An arginine projects from a loop at the end of an exposed β-strand in ADP-heptose–lipooligosaccharide heptosyltransferase II from Alphaproteobacteria, offering a binder both a positive charge and a long side chain to lie against. This site was the target of a 72-residue minibinder. Nothing described here was measured: the structures were computed, and the effect of each mutation was inferred from how a prediction model rated the interface.

Target sequence: MHTRTRQRDQLRRVGIPEVPQPDVSWLAELGPHPDAPYGLIVPGASPHRPAKRWPVRRYAELASRLESRGLRPVVVGSGADKPLAEVIRQVCPQALDLTGQTTLPELAGLAARAQVAVGNDTGPMHLAAMMGCPSVVLFSADSNPALTAPLGRAPGQVCVLSVRDLATLSVNRVAAALS

Starting binder sequence: NNFPSPYTQFVLRMMKEAGMEYDPEEDVIIVTGADNLEALYEGAEDALEQVESEDEKSFLEFLLATLKKLMQ

Modelled complex:
Amino acid sequence: MHTRTRQRDQLRRVGIPEVPQPDVSWLAELGPHPDAPYGLIVPGASPHRPAKRWPVRRYAELASRLESRGLRPVVVGSGADKPLAEVIRQVCPQALDLTGQTTLPELAGLAARAQVAVGNDTGPMHLAAMMGCPSVVLFSADSNPALTAPLGRAPGQVCVLSVRDLATLSVNRVAAALS
Amino acid sequence: NNFPSPYTQFVLRMMKEAGMEYDPEEDVIIVTGADNLEALYEGAEDALEQVESEDEKSFLEFLLATLKKLMQ
Repeated sequence: MHTRTRQRDQLRRVGIPEVPQPDVSWLAELGPHPDAPYGLIVPGASPHRPAKRWPVRRYAELASRLESRGLRPVVVGSGADKPLAEVIRQVCPQALDLTGQTTLPELAGLAARAQVAVGNDTGPMHLAAMMGCPSVVLFSADSNPALTAPLGRAPGQVCVLSVRDLATLSVNRVAAALS
Repeated sequence: NNFPSPYTQFVLRMMKEAGMEYDPEEDVIIVTGADNLEALYEGAEDALEQVESEDEKSFLEFLLATLKKLMQ
């Protein structure tokens, strides 16, 4: 019974899901251009929840799995994430450490050209999904999201792995999702 | 985990239709789609009220927490 449906309800249609995906083609050229096919690793957590990340040693093993698949691992994040990249590089010296070295537009361009992205549920993974990068997002079901859930540009582009505790998520499970 | 309740089995089928699967060996919910999450949420809530097994209750609570996060 909602008769005052009306002109105000039409205003609620503003921002409606039918909006075309943003044109981000100008972003795709920004940022570093690694000289080989690559996969992004986003090992950091949001600044207020650093304990909500998949263990860095497992990201390091995943980097080796990417390399064995012909993809150079590329680590992205803030400068605060550099120690994580250092751990990853101890295991996988071929990994490229770009932590603290990209603005957000540059990260978007990097993600647009990446073959895959894997990381915690944080802003950089949301950005990768928006750019159309095939993504595997690692969730703890008990944590509050850092941002809204990642949106993909196409069905199946984003795979979420939800666990009760990220410490229990195996590298094999994550690697299987990177098909 | 073995989920014998017909209520849980129905939820598992709804999950599959929504683009979700559960891996009991790894205890992971794998999400590749997000269709009809509200109906799945309501079905999981209904199942949670009916099941007696602590394992099934724990799983359904895990599913509900995952869905809340996806639906935000």

In the starting model, the binder's second strand paired with the target's strand, I29 and V31 making backbone hydrogen bonds to target S162 and V160. The projecting arginine, R164, met binder D27, S58 and F62, while target R173, on a nearby helix, met binder D23, E26 and V28. The binder's third helix lay across the target loops around A141 and P145. A script chose the mutations, and each mutant was made from and compared with the best design so far, called the parent.

## Mutant 1: A65D

Binder A65, in the third helix, rested against target A141. Replacing it with aspartate left predicted affinity essentially unchanged, and the parent was kept. D65 still touched A141 but gained no polar partner, suggesting that this position had room for a short charged side chain and little use for its charge.

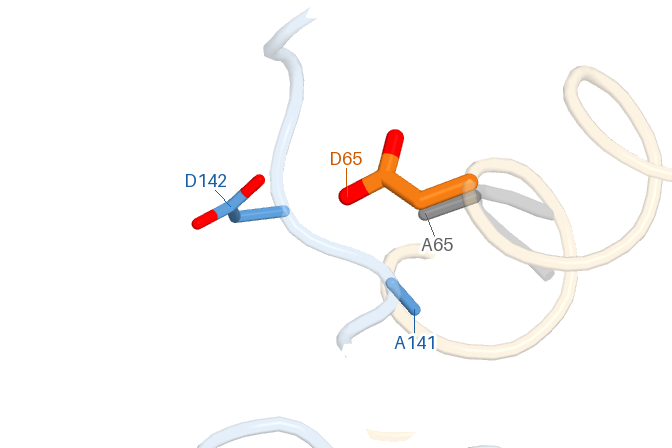
A65D beside target A141 and D142, with the old side chain in gray, the new one in orange and target residues in blue. Dashes in these pictures mark polar contacts in a single prediction; some don't hold up in repeat predictions, and the text doesn't count them.

## Mutant 2: E26R/K69E

Both mutations reversed a charge. Binder E26, in the loop before the second strand, hydrogen-bonded to target S170 and lay against R173. K69, in the third helix, formed a salt bridge with target D121, hydrogen-bonded to S143 and the S140 backbone, and touched F139 and P145.

Predicted binding was far weaker, and the mutant could not be placed reliably on the target. Repulsion was a plausible cause, since the mutations would put arginine near R173 and glutamate near D121. Glutamate would also be unable to donate the hydrogen bonds that lysine had supplied. The two effects could not be separated.

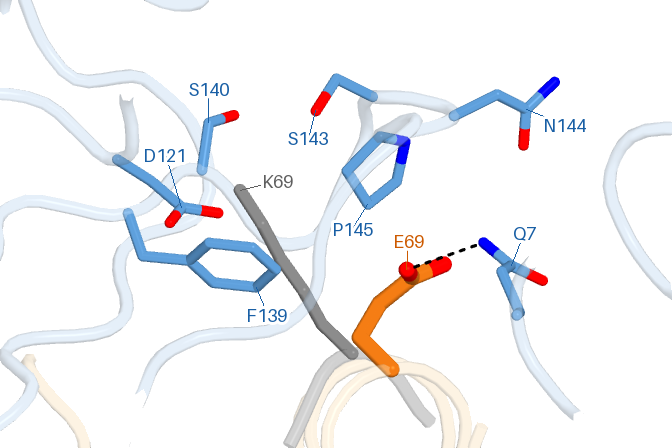
K69E with target residues including D121, F139, S140, S143 and P145.

## Mutant 3: V31Q

Binder V31 met target V160 through both a backbone hydrogen bond and side-chain contact. With glutamine here, predicted affinity decreased. The backbone bond survived, but the side-chain contact disappeared, as did the binder's A65–A141 contact and T66–S162 hydrogen bond. A branched, nonpolar residue favors strand geometry and fits well against another valine; a flexible amide probably did neither job as well.

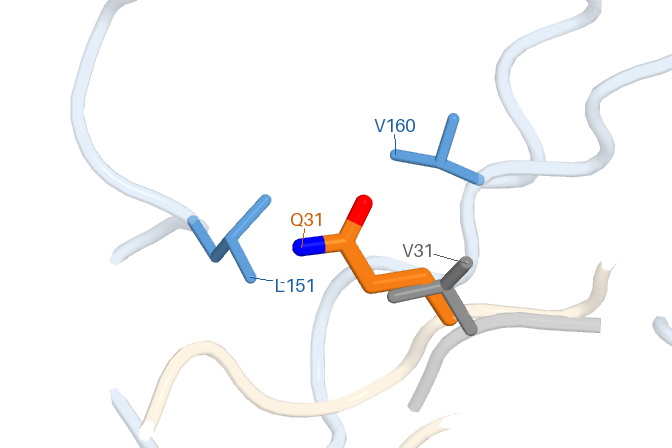
V31Q near target L151 and V160.

## Mutant 4: Y22E/S58Y

Binder Y22, in the first strand, only grazed target R164, whereas S58, in the third helix, hydrogen-bonded to it through both backbone and side chain. Together, the substitutions were expected to reduce affinity sharply. No dependable binding arrangement emerged. A tyrosine ring may have crowded R164 where the small serine had fitted, although removing the ring at position 22 could also have unsettled the binder's fold.

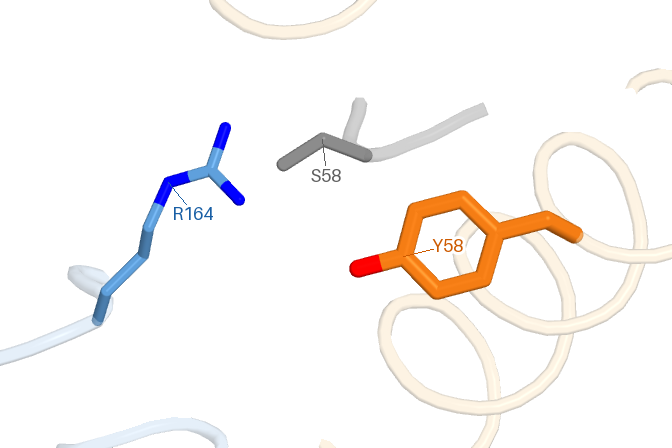
S58Y near target R164, with the mutant laid onto the parent's pose.

## Mutant 5: V28F

Binder V28, in the second strand, nestled among target L161, V163 and R173. Enlarging it to phenylalanine was expected to hurt binding. F28 reached L161 and R173 but no longer V163. Nearby, binder D23 lost its salt bridge to R173, and E26 lost its contacts with S170 and R173. The ring was apparently too large for this recess and disturbed the polar interactions around it.

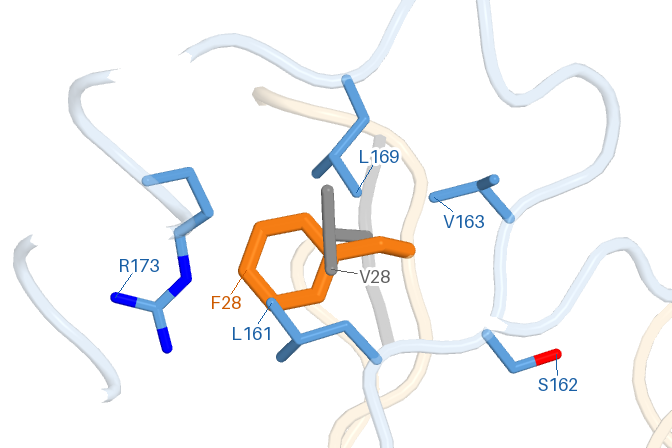
V28F among target L161, S162, V163, L169 and R173.

## Mutant 6: D27L/S58Q

These mutations altered two partners of target R164. Binder D27, in the second strand, lay against the arginine and formed a salt bridge with it, while S58 supplied hydrogen bonds. Predicted affinity fell steeply, leaving no trustworthy model of the complex. Leucine could not pair with the positive charge, and glutamine may have been too long to reproduce the serine's geometry. Both this mutant and Y22E/S58Y pointed to a sensitive region around R164, but neither isolated position 58.

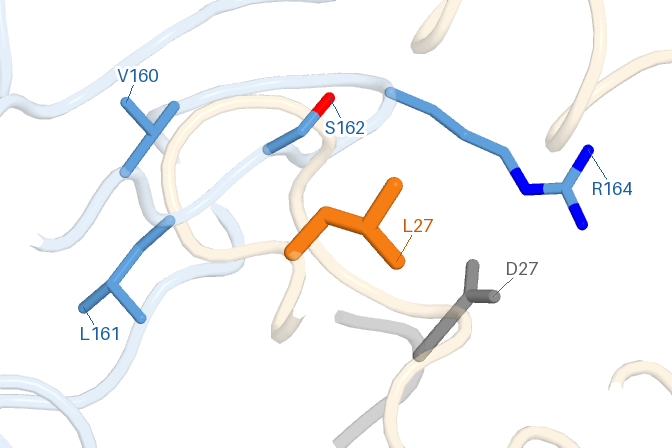
D27L with target V160, L161, S162 and R164, the mutant laid onto the parent's pose.

## Mutant 7: E26Y

Here binder E26, which touched target S170 and R173, was changed alone. Tyrosine made no appreciable difference to predicted binding, so the parent stayed. Y26 gave up the hydrogen bond to S170 but still lay against R173, as aromatic rings often do with arginine. Neither that bond nor the negative charge seemed essential. This made K69E the likelier culprit in mutant 2, though a positive charge at position 26 might have been harmful too.

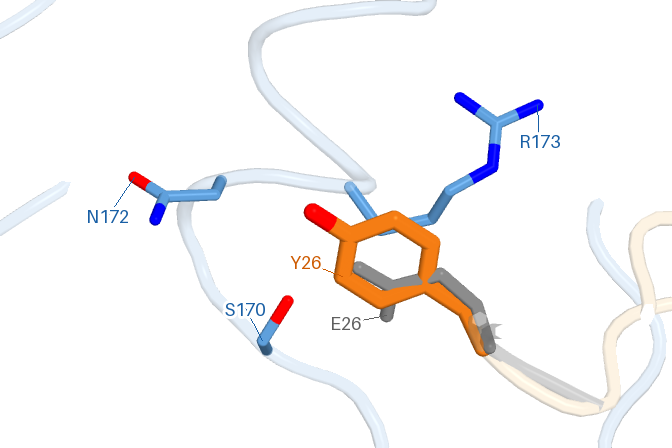
E26Y near target S170, N172 and R173, with the parent laid onto the mutant's pose.

## Mutant 8: D23V/F62Y

Binder D23, in the first strand, formed a salt bridge with target R173. F62, in the third helix, was seated against target A141, S162, V163 and R164. The double mutant's predicted binding was weaker.

Y62 kept the phenylalanine's contacts and added a hydrogen bond to the S162 backbone, while V23 hardly reached R173. Binder E26 took up a salt bridge with R173 but released S170, and S58 lost its backbone bond to R164. Either the missing aspartate or an adjustment around the new hydroxyl could have been responsible; an added hydrogen bond did not guarantee a gain.

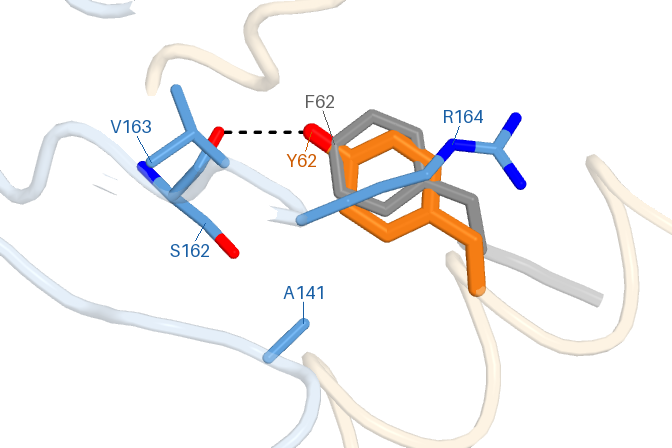
F62Y against target A141, S162, V163 and R164.

## Mutant 9: A65E/L70W

Both positions lay in the binder's third helix, where A65 touched target A141 and L70 brushed F139 and A149. Predicted affinity decreased for this pair. E65 found no stable partner. W70 reached target P150 and V160, and binder K69 gained a hydrogen bond to the A141 backbone, but the V31–V160 side-chain contact, the F62–A141 contact and the S58 backbone bond to R164 were lost. The bulky tryptophan may have displaced existing packing, although the glutamate could have contributed.

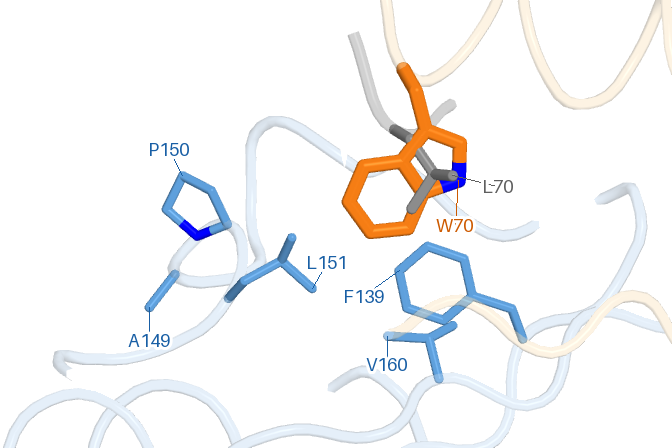
L70W among target F139, A149, P150, L151 and V160.

## Mutant 10: V31I/F62L

These substitutions preserved the nonpolar character of binder V31, opposite target V160, and F62, which spanned A141 and S162 through R164. Predicted affinity held about level, and the parent was retained.

I31 kept both kinds of contact with V160, unlike the earlier glutamine, supporting a preference for a branched hydrophobic residue. The smaller L62 touched only V163 and R164. Binder K69 exchanged its backbone partner S140 for A141 and L70 reached L147, while D27 and A65 lost packing contacts. The aromatic ring at position 62 seemed dispensable, at least alongside I31.

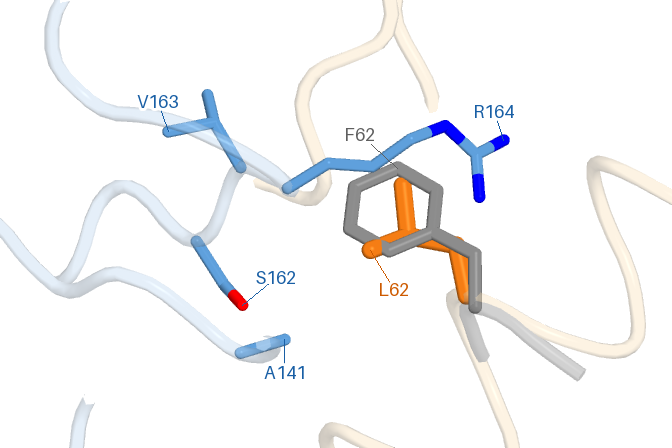
F62L beside target A141, S162, V163 and R164.

## Mutant 11: L70A

Binder L70, lightly touching target F139 and A149, was trimmed to alanine. This was expected neither to help nor to hurt, and it was not carried forward. A70 just reached L147, and binder K69 gained a backbone hydrogen bond to that residue while losing its bond to S140. D27 and A65 again lost packing contacts. The leucine apparently contributed little that small rearrangements could not replace.

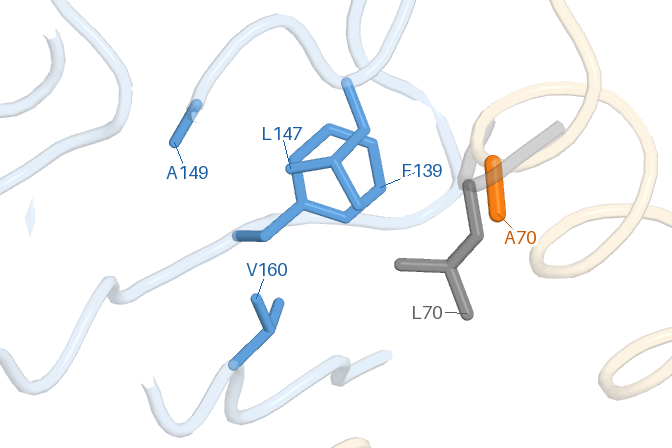
L70A near target F139, L147, A149 and V160.

## Mutant 12: A34F

Binder A34, in the loop after the second strand, had no persistent contact with the target. With phenylalanine in its place, predicted affinity increased, and this mutant became the parent. F34 lay against target L151, V158 and V160, and binder E26 switched from packing against R173 to forming a salt bridge with it. The ring probably helped by covering a hydrophobic patch that alanine could not reach. Unlike F28, it added bulk where there was space to fill.

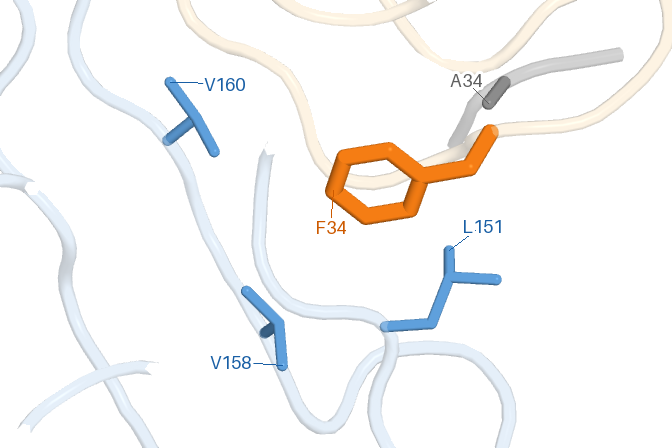
A34F with target L151, V158 and V160.

## Mutant 13: E61R

Binder E61 belonged to the third helix but did not engage the target. Reversing its charge left predicted binding much the same, so A34F remained the parent. R61 made no lasting contact either, which probably explained the tolerance.

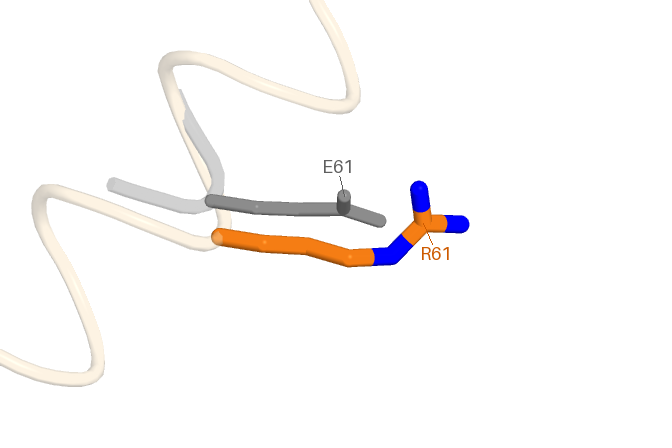
E61R, with no target residue close enough to be drawn.

## Mutant 14: F10E/E21T

Neither binder F10, in the first helix, nor E21, in the first strand, made steady contact with the target. The pair was expected to enhance affinity, and both mutations joined A34F in the new parent. E10 and T21 also stayed clear of the target, so contacts did not explain the gain. An indirect effect on the fold was possible, since glutamate suits helices and threonine suits strands, but neither mutation could be credited alone.

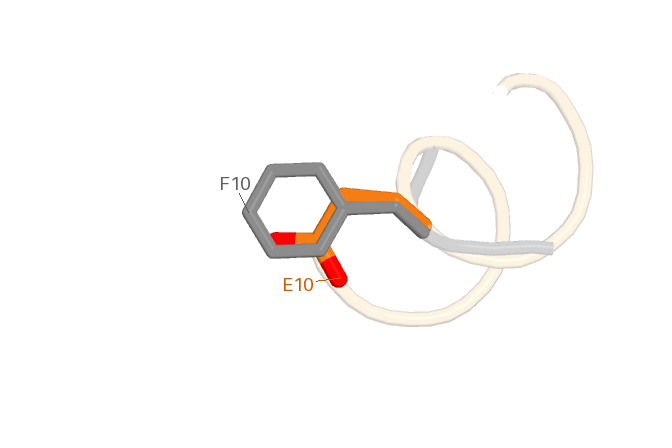
F10E, with no target residue near enough to appear.

## Mutant 15: I29W

Binder I29, in the paired strand, bound target S162 through its backbone. Tryptophan at this position made predicted binding much weaker, and it was discarded. The bond to S162 remained, but V31 lost its side-chain contact with V160, and S58 its backbone bond to R164. The large indole may have disturbed the packing between the binder's own strand and helix, showing how a side chain could matter without itself touching the target.

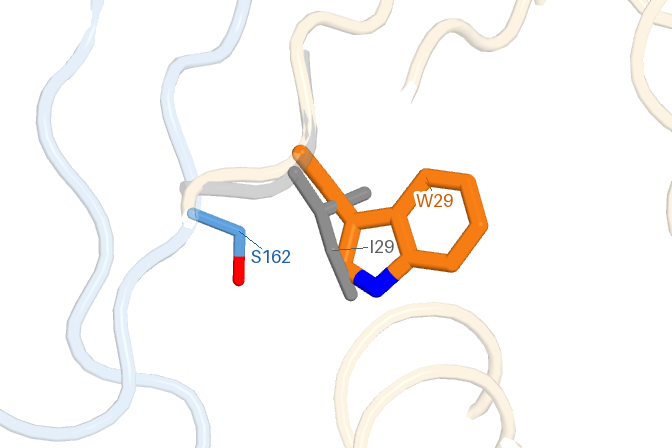
I29W opposite target S162.

## Mutant 16: D23E/I30F

In the parent, binder D23 formed a salt bridge with target R173, and I30, in the second strand, touched L161 and R173. Lengthening the acid and enlarging the hydrophobic residue had a negligible effect on predicted affinity, and neither change was kept. E23 preserved the salt bridge, and F30 lay against C159 and L161. Meanwhile, binder T32 lost contact with C159, and E26 its salt bridge to R173. The mutant appeared to trade contacts without a net benefit.

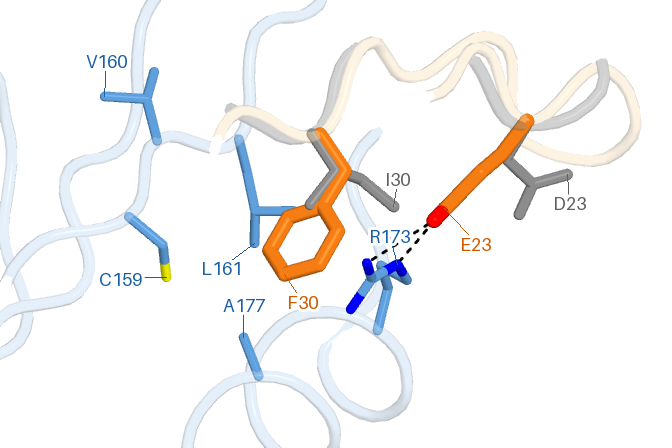
D23E/I30F near target C159, V160, L161, R173 and A177.

## The resulting design

The best design was mutant 14, carrying F10E/E21T/A34F. Its predicted binding was far stronger than that of the starting binder, and its interface was modelled with confidence. The strand pairing persisted, F34 lay against target V158 and V160, and binder L70 had settled against F139 and V160.

Final binder sequence: NNFPSPYTQEVLRMMKEAGMTYDPEEDVIIVTGFDNLEALYEGAEDALEQVESEDEKSFLEFLLATLKKLMQ

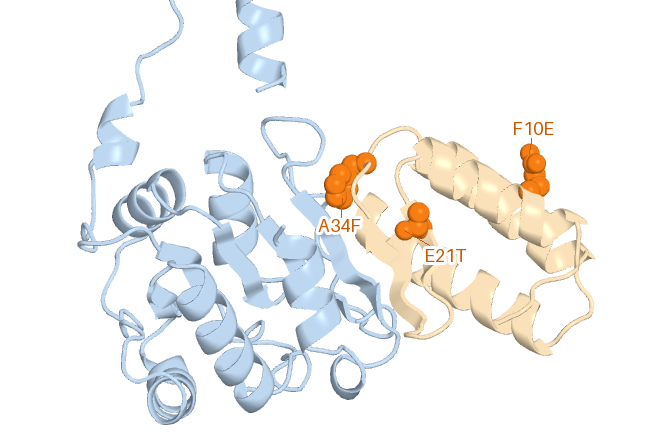
The final complex, with the target in pale blue, the binder in pale orange and the side chains that differ from the start as orange spheres.

## What the target wanted

The predictions favored a binder strand paired with target V160 and S162 and lined with compact, branched side chains: valine at binder position 28, isoleucine at 29, and valine or isoleucine at 31. Large rings at 28 or 29 and a polar residue at 31 were changes to avoid. Bulk was better placed at 34, where phenylalanine covered the patch around target V158 and V160.

Around this core, the predictions favored keeping D27 and a small S58 at target R164, an acid at 23 facing R173, a nonpolar residue at 62, and K69 reaching D121, although these preferences rested on double mutants. Positions 26, 61, 65 and 70 each tolerated a single substitution without predicted gain. Overall, the models favored covering unused hydrophobic surface while leaving the strand pairing and its surrounding charge pairs undisturbed.